# Fitting a nanobody to a strand and helix on an ASCH domain

This site on an ASCH domain-containing protein from Anaeromyxobacter posed a mixed chemical problem: a strand offering backbone hydrogen bonds, hydrophobic side chains to cover, and a charged helix nearby. All structures and binding outcomes here were computed, not measured.

Target: MSPHARSKRRGAIQERAAISRGLIILPGPLDKILAGTKTLEIRSRATAVRGPVALIESGSGTIVGTCTITGCVGPLTRADCQRNARRAGFSRGTPPAPGSYAWIVSSARRLRAPVAYRHPRGAIIWVRLTPAVTRLLPRRRAVHIERVRS

Starting nanobody: QVQLQESGGGLVQAGGSLRLSCTVSGRTLDTGPMGWFRQAAGKGREFVAAMVSALGLTYHTDSVKGRFTISKDSAKNTMYLQMNSLKPEDTAVYYCAHILQLNPRTGTFRIDNWGQGTQVTVSS

Structure prediction before any mutation:
């Protein structure tokens, strides 16, 4: 089995994989993501995480939805932020600061009911979900990951 | 099941124009960053242009700025590359791609998947 086949087999095996991570988001931005009007999160660091994640409302102790991380753009330049600010004048919230990263999200879905989880001490960005919590979440299609030099 | 299909390549004289199309099937065009890359004979693939719809931003490599324009038609689930004022050095196979990571400062990319490519040949 080739390296590409192992990567694709991993993706194929996880086409309906359990969601094992929760992303913590502030309530305002989270509502926009769940409504489909916001398709990104601005963070201070890049992420290599791709595919389905749970959406945790910051401070709530609950998972309220799921989405898919499909890309990461950054670090953004001052020019990028200025161009984005002019376009965000169409009511897309606070513009990103230079040096930040846009984590691109899609396919957000609100859960029918929030799912409780145990919040680890000090978690501010990511929560690894227990199998018990993961089993309460819908399965989502995994993103295929391929390393390519360009 | 996600597929990218390029079309619109061909032979054109220097100074001419072509429009490339990248039709996406299996998911919505706007689910992540996308871009155009090209590969001249005997060389590696190089970045041409990208769009990040979530940020409302597009990027072009310096050698194509002012000549090439990336755009989309969401209703047709298709991304375009309008290529004007073509030069012989633009001769290459052009690929569209889903981009997993884009660093606009360094021009480095991680790619999800590629289309099959479309040949553009610019004669002098």
């Amino acid at each position: 089995m080739s390296p590409h086949a192992r990567s694709k087999r991993r993706g194929a095996i996880q086409e309906r994989a359990a969601i094992s991570r929760g992303l913590i988001i502030l309530p305002g931005p989270l509502d926009k993501i769940l409504a489909g009007t916001k398709t990104l999160e601005i963070r201070s660091r890049a992420t290599a995480v791709r595919g389905p994640v749970a959406l945790i409302e910051s401070g709530s102790g609950t998972i309220v939805g799921t989405c898919t991380i499909t890309g990461c753009v950054g670090p953004l330049t001052r020019a990028d932020c200025q161009r984005n600010a002019r376009r965000a004048g169409f009511s897309r919230g606070t513009p990103p600061a230079p040096g930040s990263y846009a984590w691109i999200v899609s396919s957000a879905r609100r859960l029918r009911a929030p799912v409780a989880y145990r919040h680890p001490r000090g978690a501010i960005i990511w929560v690894r979900l227990t199998p018990a919590v993961t089993r309460l979440l819908p399965r989502r299609r995994a993103v295929h990951i391929e390393r390519v030099r360009s | 099941q996600v597929q990218l299909q390029e079309s619109g390549g061909g032979l054109v004289q220097a100074g001419g124009s072509l429009r490339l199309s990248c039709t996406v099937s299996g998911r919505t065009l706007d689910t992540g960053p996308m871009g155009w890359f090209r590969q001249a004979a005997g060389k590696g693939r190089e970045f041409v242009a990208a769009m990040v719809s979530a940020l409302g931003l597009t990027y072009h490599t310096d050698s194509v700025k002012g000549r090439f324009t990336i755009s989309k038609d969401s209703a047709k689930n298709t991304m375009y590359l309008q290529m004007n004022s073509l030069k012989p050095e633009d001769t290459a196979v052009y690929y569209c791609a889903h981009i997993l990571q884009l660093n606009p400062r360094t021009g480095t990319f991680r790619i999800d998947n590629w289309g099959q490519g479309t040949q553009v040949t610019v004669s002098s």

Numbering is sequential along each chain and follows no antibody scheme. Initially, the binder's CDR3 paired its backbone with target Cys72 and Gly74, CDR2 reached the helix from Asp80 to Arg87, and CDR1 lay against Thr70, Ile104 and Ser106. Each round edited the incumbent, the best nanobody so far.

## Round 1

The variant with glycine 32 to phenylalanine, threonine 58 to arginine and leucine 102 to phenylalanine behaved in prediction as a severely compromised binder. Binder Gly32 had grazed target Thr70 and Ile104, Thr58 had bonded through its backbone to target Arg83, and Leu102 had covered target Val73. No reliable pose emerged to show which enlargement mattered, and the starting design stayed.

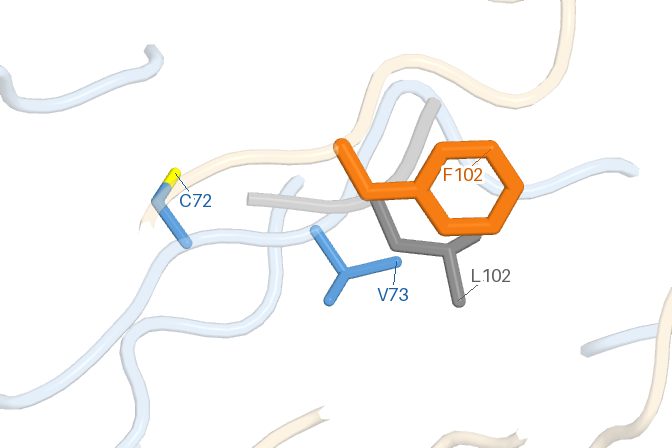
Leucine 102 to phenylalanine beside target Cys72 and Val73, with the old side chain gray, the new one orange and target residues blue. In every panel, a dashed line is a polar contact in that particular model; a bond that most other predictions lack is treated as absent in the text.

## Round 2

When introduced together, threonine 31 to valine, leucine 55 to tyrosine and threonine 58 to serine greatly impaired predicted binding and were dropped. Binder Leu55 had nestled among target Leu40, Val73 and Ala102. A larger, hydroxyl-tipped ring may have suited that greasy patch poorly, though the variant could not be placed confidently.

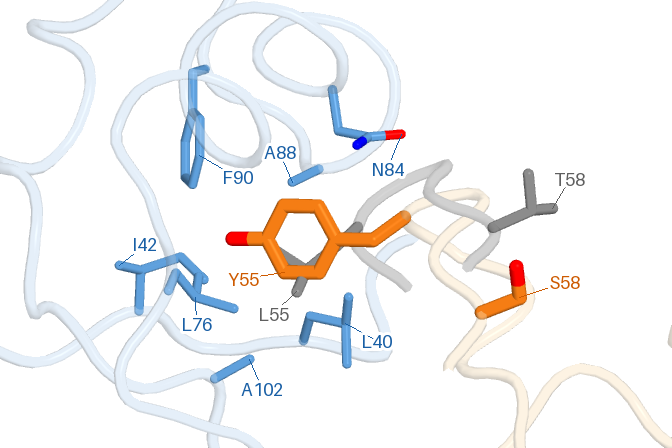
Leucine 55 to tyrosine and threonine 58 to serine, with target Leu40, Asn84 and Ala102.

## Round 3

Against the incumbent, proline 33 to valine, isoleucine 99 to arginine, leucine 102 to glutamate and arginine 110 to aspartate were predicted to leave a far poorer binder. Binder Pro33 and Leu102 had rested on target Ile104 and Val73, respectively. Burying a carboxylate beside valine would plausibly be costly, but the new geometry was uncertain. Nothing was kept.

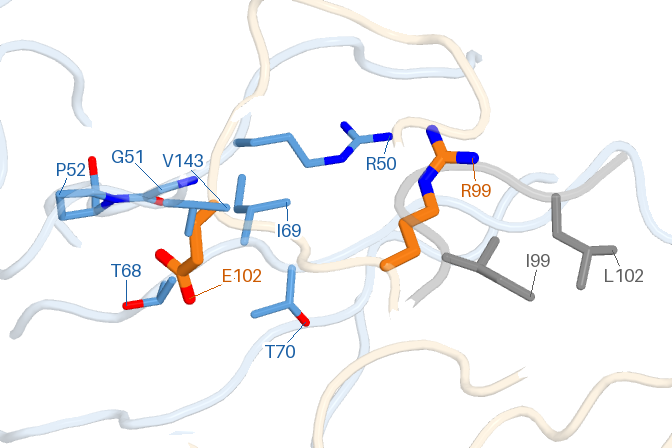
Leucine 102 to glutamate and isoleucine 99 to arginine, laid onto the incumbent's pose, with target Arg50 and Thr70.

## Round 4

The variant with leucine 100 to tyrosine, asparagine 103 to serine and aspartate 112 to asparagine was modelled as a much weaker binder and discarded. In CDR3, Tyr100 kept the backbone bonds to target Arg50 and Cys72 while reaching Thr70, Val143 and Ile145. Binder Ser103 and Asn112 gained hydrogen bonds to the target backbone. However, binder Ala54 lost target Leu40 and Ile104, and binder Thr58 lost target Arg83, suggesting that CDR3 gained at CDR2's expense.

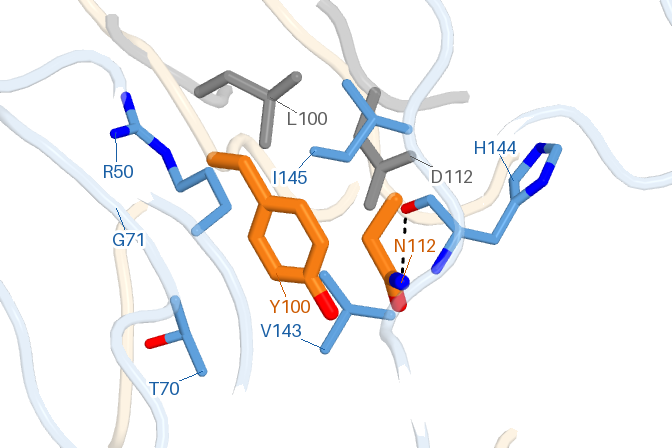
Leucine 100 to tyrosine and aspartate 112 to asparagine, with target Arg50, Thr70 and His144.

## Round 5

Introducing valine 52 to tryptophan, glycine 56 to glutamate, leucine 102 to valine and arginine 105 to leucine sharply reduced predicted binding. Binder Val52 and Leu102 had both leaned on target Val73, so resizing them may have spoiled a shared fit. No dependable structure was available to check this, and the incumbent stood.

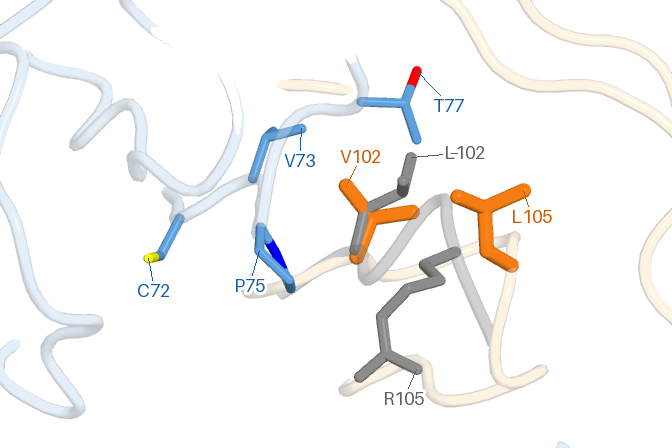
Leucine 102 to valine and arginine 105 to leucine, laid onto the incumbent's pose, with target Val73 and Pro75.

## Round 6

Proline 33 to isoleucine, glutamine 101 to phenylalanine and leucine 102 to phenylalanine were predicted to make a better binder, which became the incumbent. In a shifted pose, CDR1's Ile33 retained target Ile104 and added Gly71 and Val73. CDR3's Phe101 retained target Cys72 and added target Tyr101. Binder Phe102 preserved the backbone pairing but lost its packing against target Val73. Broader hydrophobic coverage from positions 33 and 101 was a plausible explanation, although no edit was isolated.

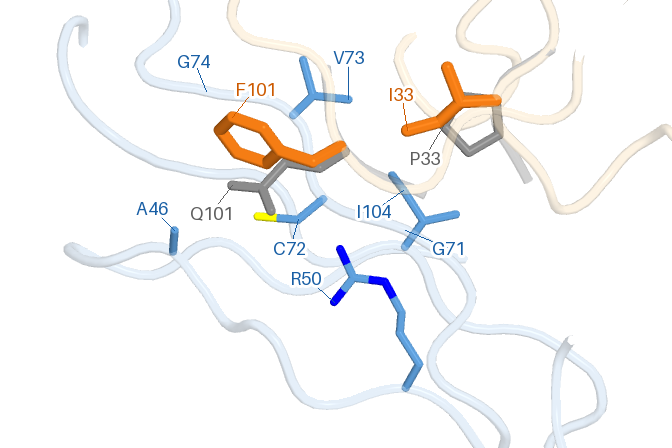
Glutamine 101 to phenylalanine and proline 33 to isoleucine, with target Cys72, Val73 and Ile104.

## Round 7

The variant with methionine 34 to leucine, isoleucine 99 to asparagine and arginine 110 to threonine behaved computationally as a badly compromised binder and was dropped. Of these binder residues, only Ile99 had even brushed the target, at Thr70. No trustworthy pose resulted, and the contacts did not explain the loss.

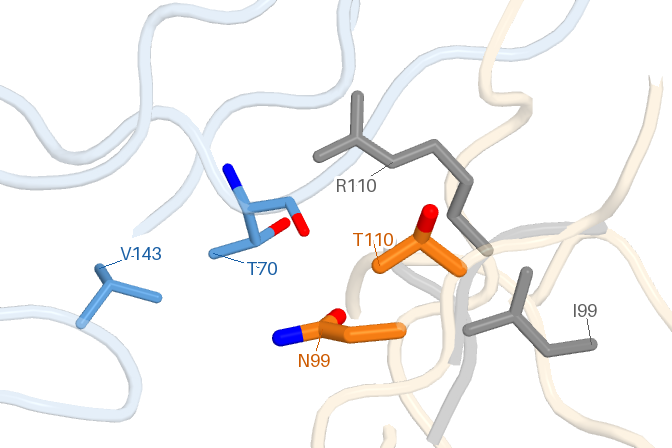
Arginine 110 to threonine and isoleucine 99 to asparagine, laid onto the incumbent's pose, with target Thr70 and Val143.

## Round 8

Once introduced, isoleucine 33 to methionine, leucine 55 to phenylalanine and aspartate 112 to threonine greatly impaired modelled binding and were rejected. Binder Ile33 and Leu55 had both met target Val73 and its hydrophobic neighbours. The new placement was unreliable, but alongside round 2 the result suggested that position 55 accommodated rings poorly.

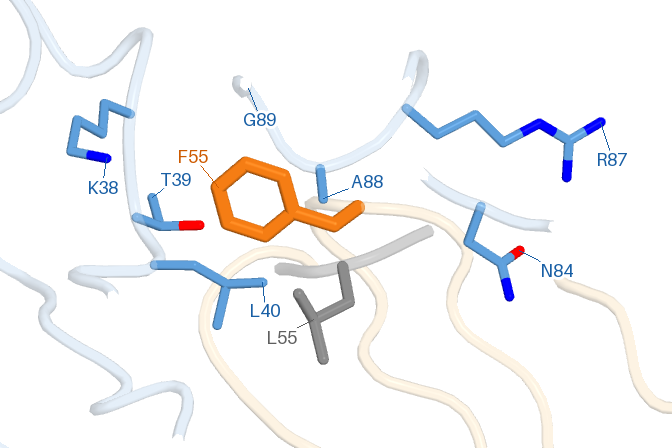
Leucine 55 to phenylalanine, with target Leu40, Asn84 and Arg87.

## Round 9

Against the incumbent, glycine 26 to arginine, leucine 57 to glutamine, asparagine 103 to aspartate and arginine 105 to tyrosine were predicted to leave a much poorer binder. Binder Leu57 had lain along target Asp80 and Arg83, and binder Asn103 and Arg105 against the target loop from Gly74 to Thr77. Added polarity at 57 and 103 may have disturbed that packing, though the pose was unresolved. None carried forward.

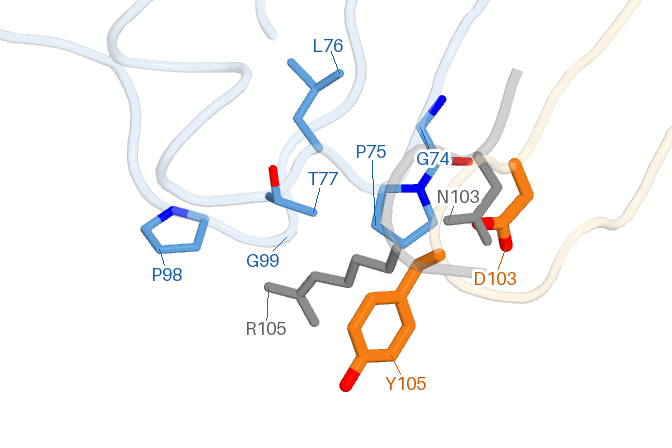
Arginine 105 to tyrosine and asparagine 103 to aspartate, with target Gly74, Pro75 and Thr77.

## Round 10

The variant with isoleucine 33 to valine, tyrosine 59 to glutamate and phenylalanine 101 to glutamate was computed to be a far weaker binder and was set aside. Binder Tyr59 had hydrogen-bonded to target Asp80, which glutamate would probably repel. Binder Glu101 also lacked the ring that had met target Tyr101. Without a credible pose, both explanations remained inferences.

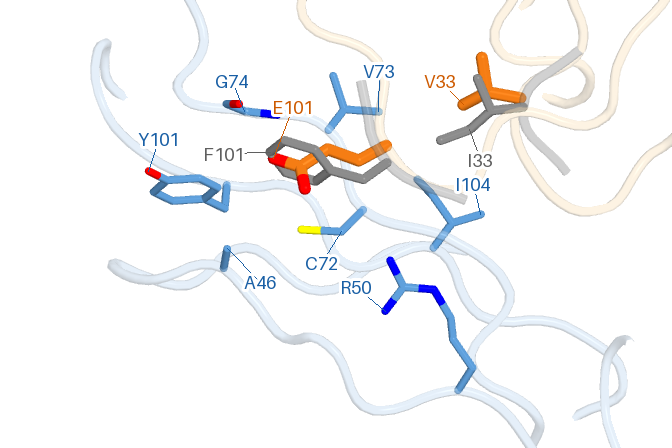
Phenylalanine 101 to glutamate and isoleucine 33 to valine, laid onto the incumbent's pose, with target Cys72, Tyr101 and Ile104.

## Round 11

Introducing tyrosine 59 to tryptophan, arginine 105 to leucine and aspartate 112 to serine severely impaired predicted binding, so the incumbent remained. Binder Trp59 still bonded to target Asp80 and added Val73, binder Leu105 kept target Pro75 and Thr77, and binder Ser112 bonded to the backbone of target His144. The pose moved, but these reasonable-looking contacts did not account for the decline.

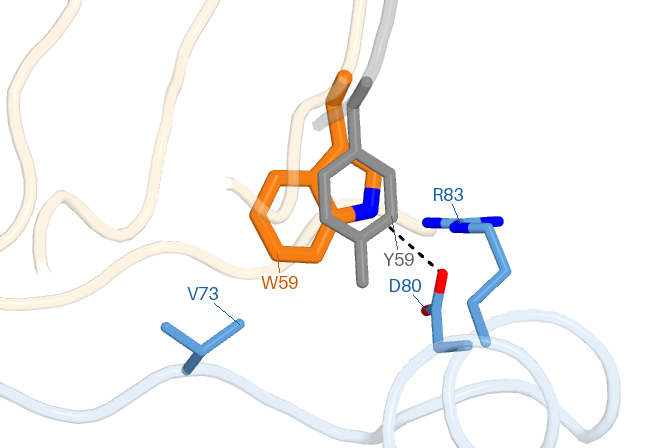
Tyrosine 59 to tryptophan, with target Val73, Asp80 and Arg83.

## Round 12

Glycine 32 to leucine, threonine 58 to asparagine and arginine 105 to tyrosine were predicted to leave a poorer binder and were not retained. Binder Leu32 settled against target Thr70, but position 58 lost its backbone bond to target Arg83, and Tyr105 kept target Thr77 without Pro75. Those losses may have outweighed the packing gained as the pose shifted.

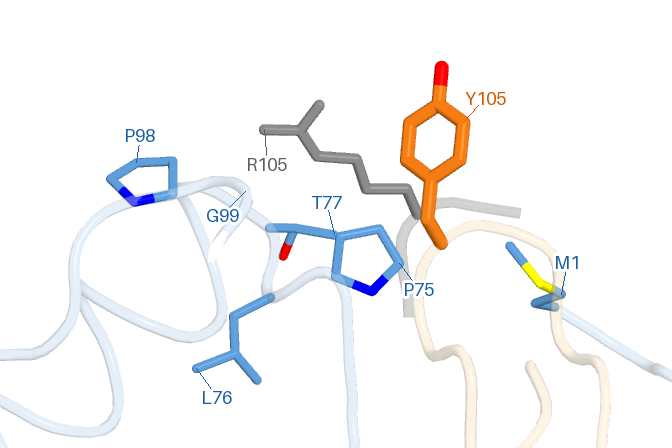
Arginine 105 to tyrosine, with target Pro75, Leu76 and Thr77.

## Round 13

The variant with glycine 26 to tyrosine, phenylalanine 101 to aspartate and phenylalanine 102 to valine behaved in prediction as a heavily compromised binder and was discarded. It had no convincing pose. As in round 10, an acid replaced the ring facing target Cys72 and Tyr101, possibly exchanging useful packing for a desolvation cost.

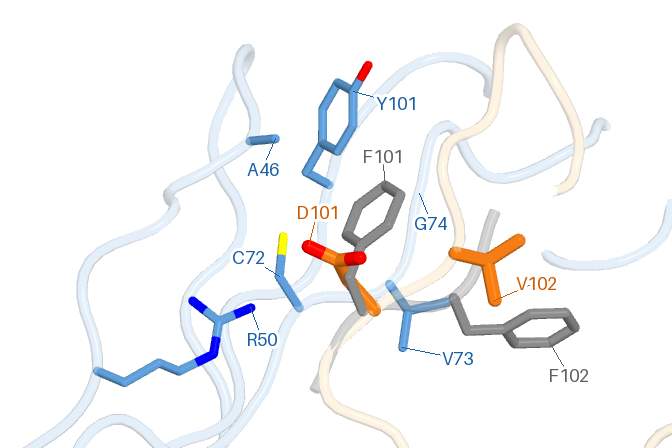
Phenylalanine 101 to aspartate and phenylalanine 102 to valine, laid onto the incumbent's pose, with target Cys72, Val73 and Tyr101.

## Round 14

Together, phenylalanine 102 to alanine, asparagine 103 to threonine and aspartate 112 to glutamine greatly weakened expected binding and were dropped. Binder Ala102 kept the backbone pairing, but Thr103 only grazed target Gly74 and Gln112 found no stable partner. The pose shifted, and binder Leu57 and Thr58 lost target Arg83. Backbone pairing alone apparently could not hold the whole interface in place.

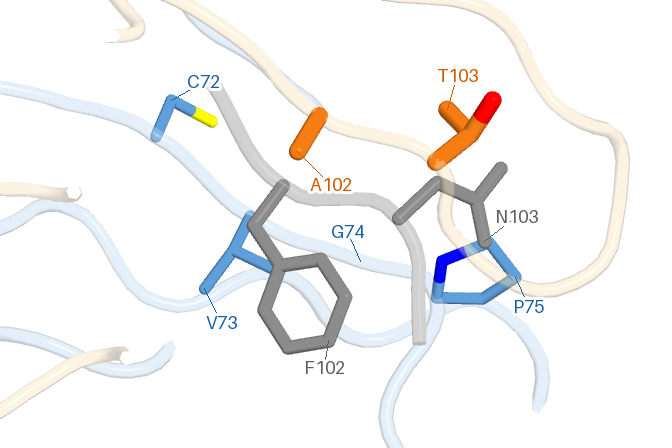
Phenylalanine 102 to alanine and asparagine 103 to threonine, with target Cys72, Val73 and Gly74.

## Round 15

Against the incumbent, leucine 29 to isoleucine, glycine 32 to isoleucine, phenylalanine 102 to leucine and glycine 107 to leucine were predicted to yield a better binder, and all were kept. Binder Ile32 pressed against target Thr70, which glycine had only skimmed, and binder Arg27 joined it. Restored Leu102 regained target Val73, while binder Ile29 and Leu107 made no lasting target contact. The added packing plausibly outweighed contacts lost by binder Ala54 and Asn103, though credit could not be divided.

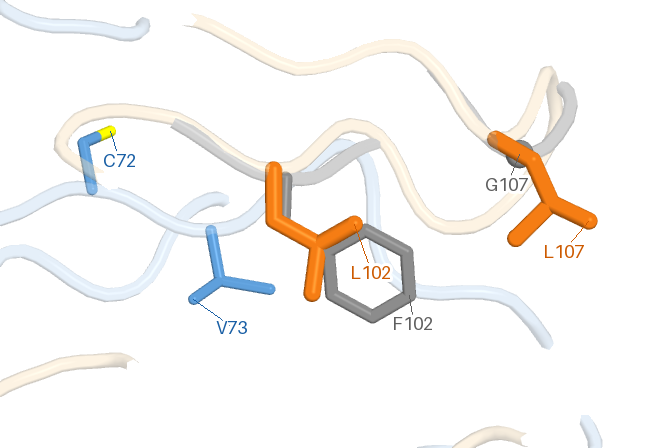
Phenylalanine 102 to leucine and glycine 107 to leucine, with target Cys72 and Val73.

## What this target wanted

The round 15 design was the best overall, with a confidently modelled interface and far better predicted binding than the start. Its new residues were Ile29, Ile32, Ile33, Phe101 and Leu107.

Final nanobody: QVQLQESGGGLVQAGGSLRLSCTVSGRTIDTIIMGWFRQAAGKGREFVAAMVSALGLTYHTDSVKGRFTISKDSAKNTMYLQMNSLKPEDTAVYYCAHILFLNPRTLTFRIDNWGQGTQVTVSS

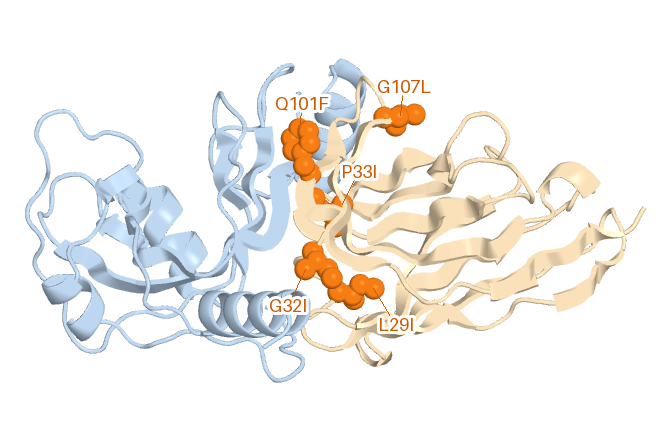
The final complex, with the target pale blue, the binder pale orange and side chains differing from the start as orange spheres.

The predictions favored backbone pairing from binder positions 100 and 102 to the target's Cys72 to Gly74 stretch, surrounded by hydrophobic side chains. That meant isoleucine at 32 against target Thr70, isoleucine at 33 over target Val73 and Ile104, leucine at 100 along target Arg50, and an aromatic ring at 101 beside target Tyr101. At 102, leucine covered target Val73, although phenylalanine was tolerated.

They also favored leaving CDR2 intact: aliphatic Val52 and Leu55 on the hydrophobic patch, Leu57 along the helix, backbone bonds to target Arg83, Asn84 and Arg87, and Tyr59 bonded to target Asp80.

Because edits came in groups, the warnings were tentative. The predictions disfavored combinations with acids at binder positions 59, 101 or 102, rings at 55, polar residues at 99, or small side chains at 102, as well as those that pulled CDR2 away from target Arg83.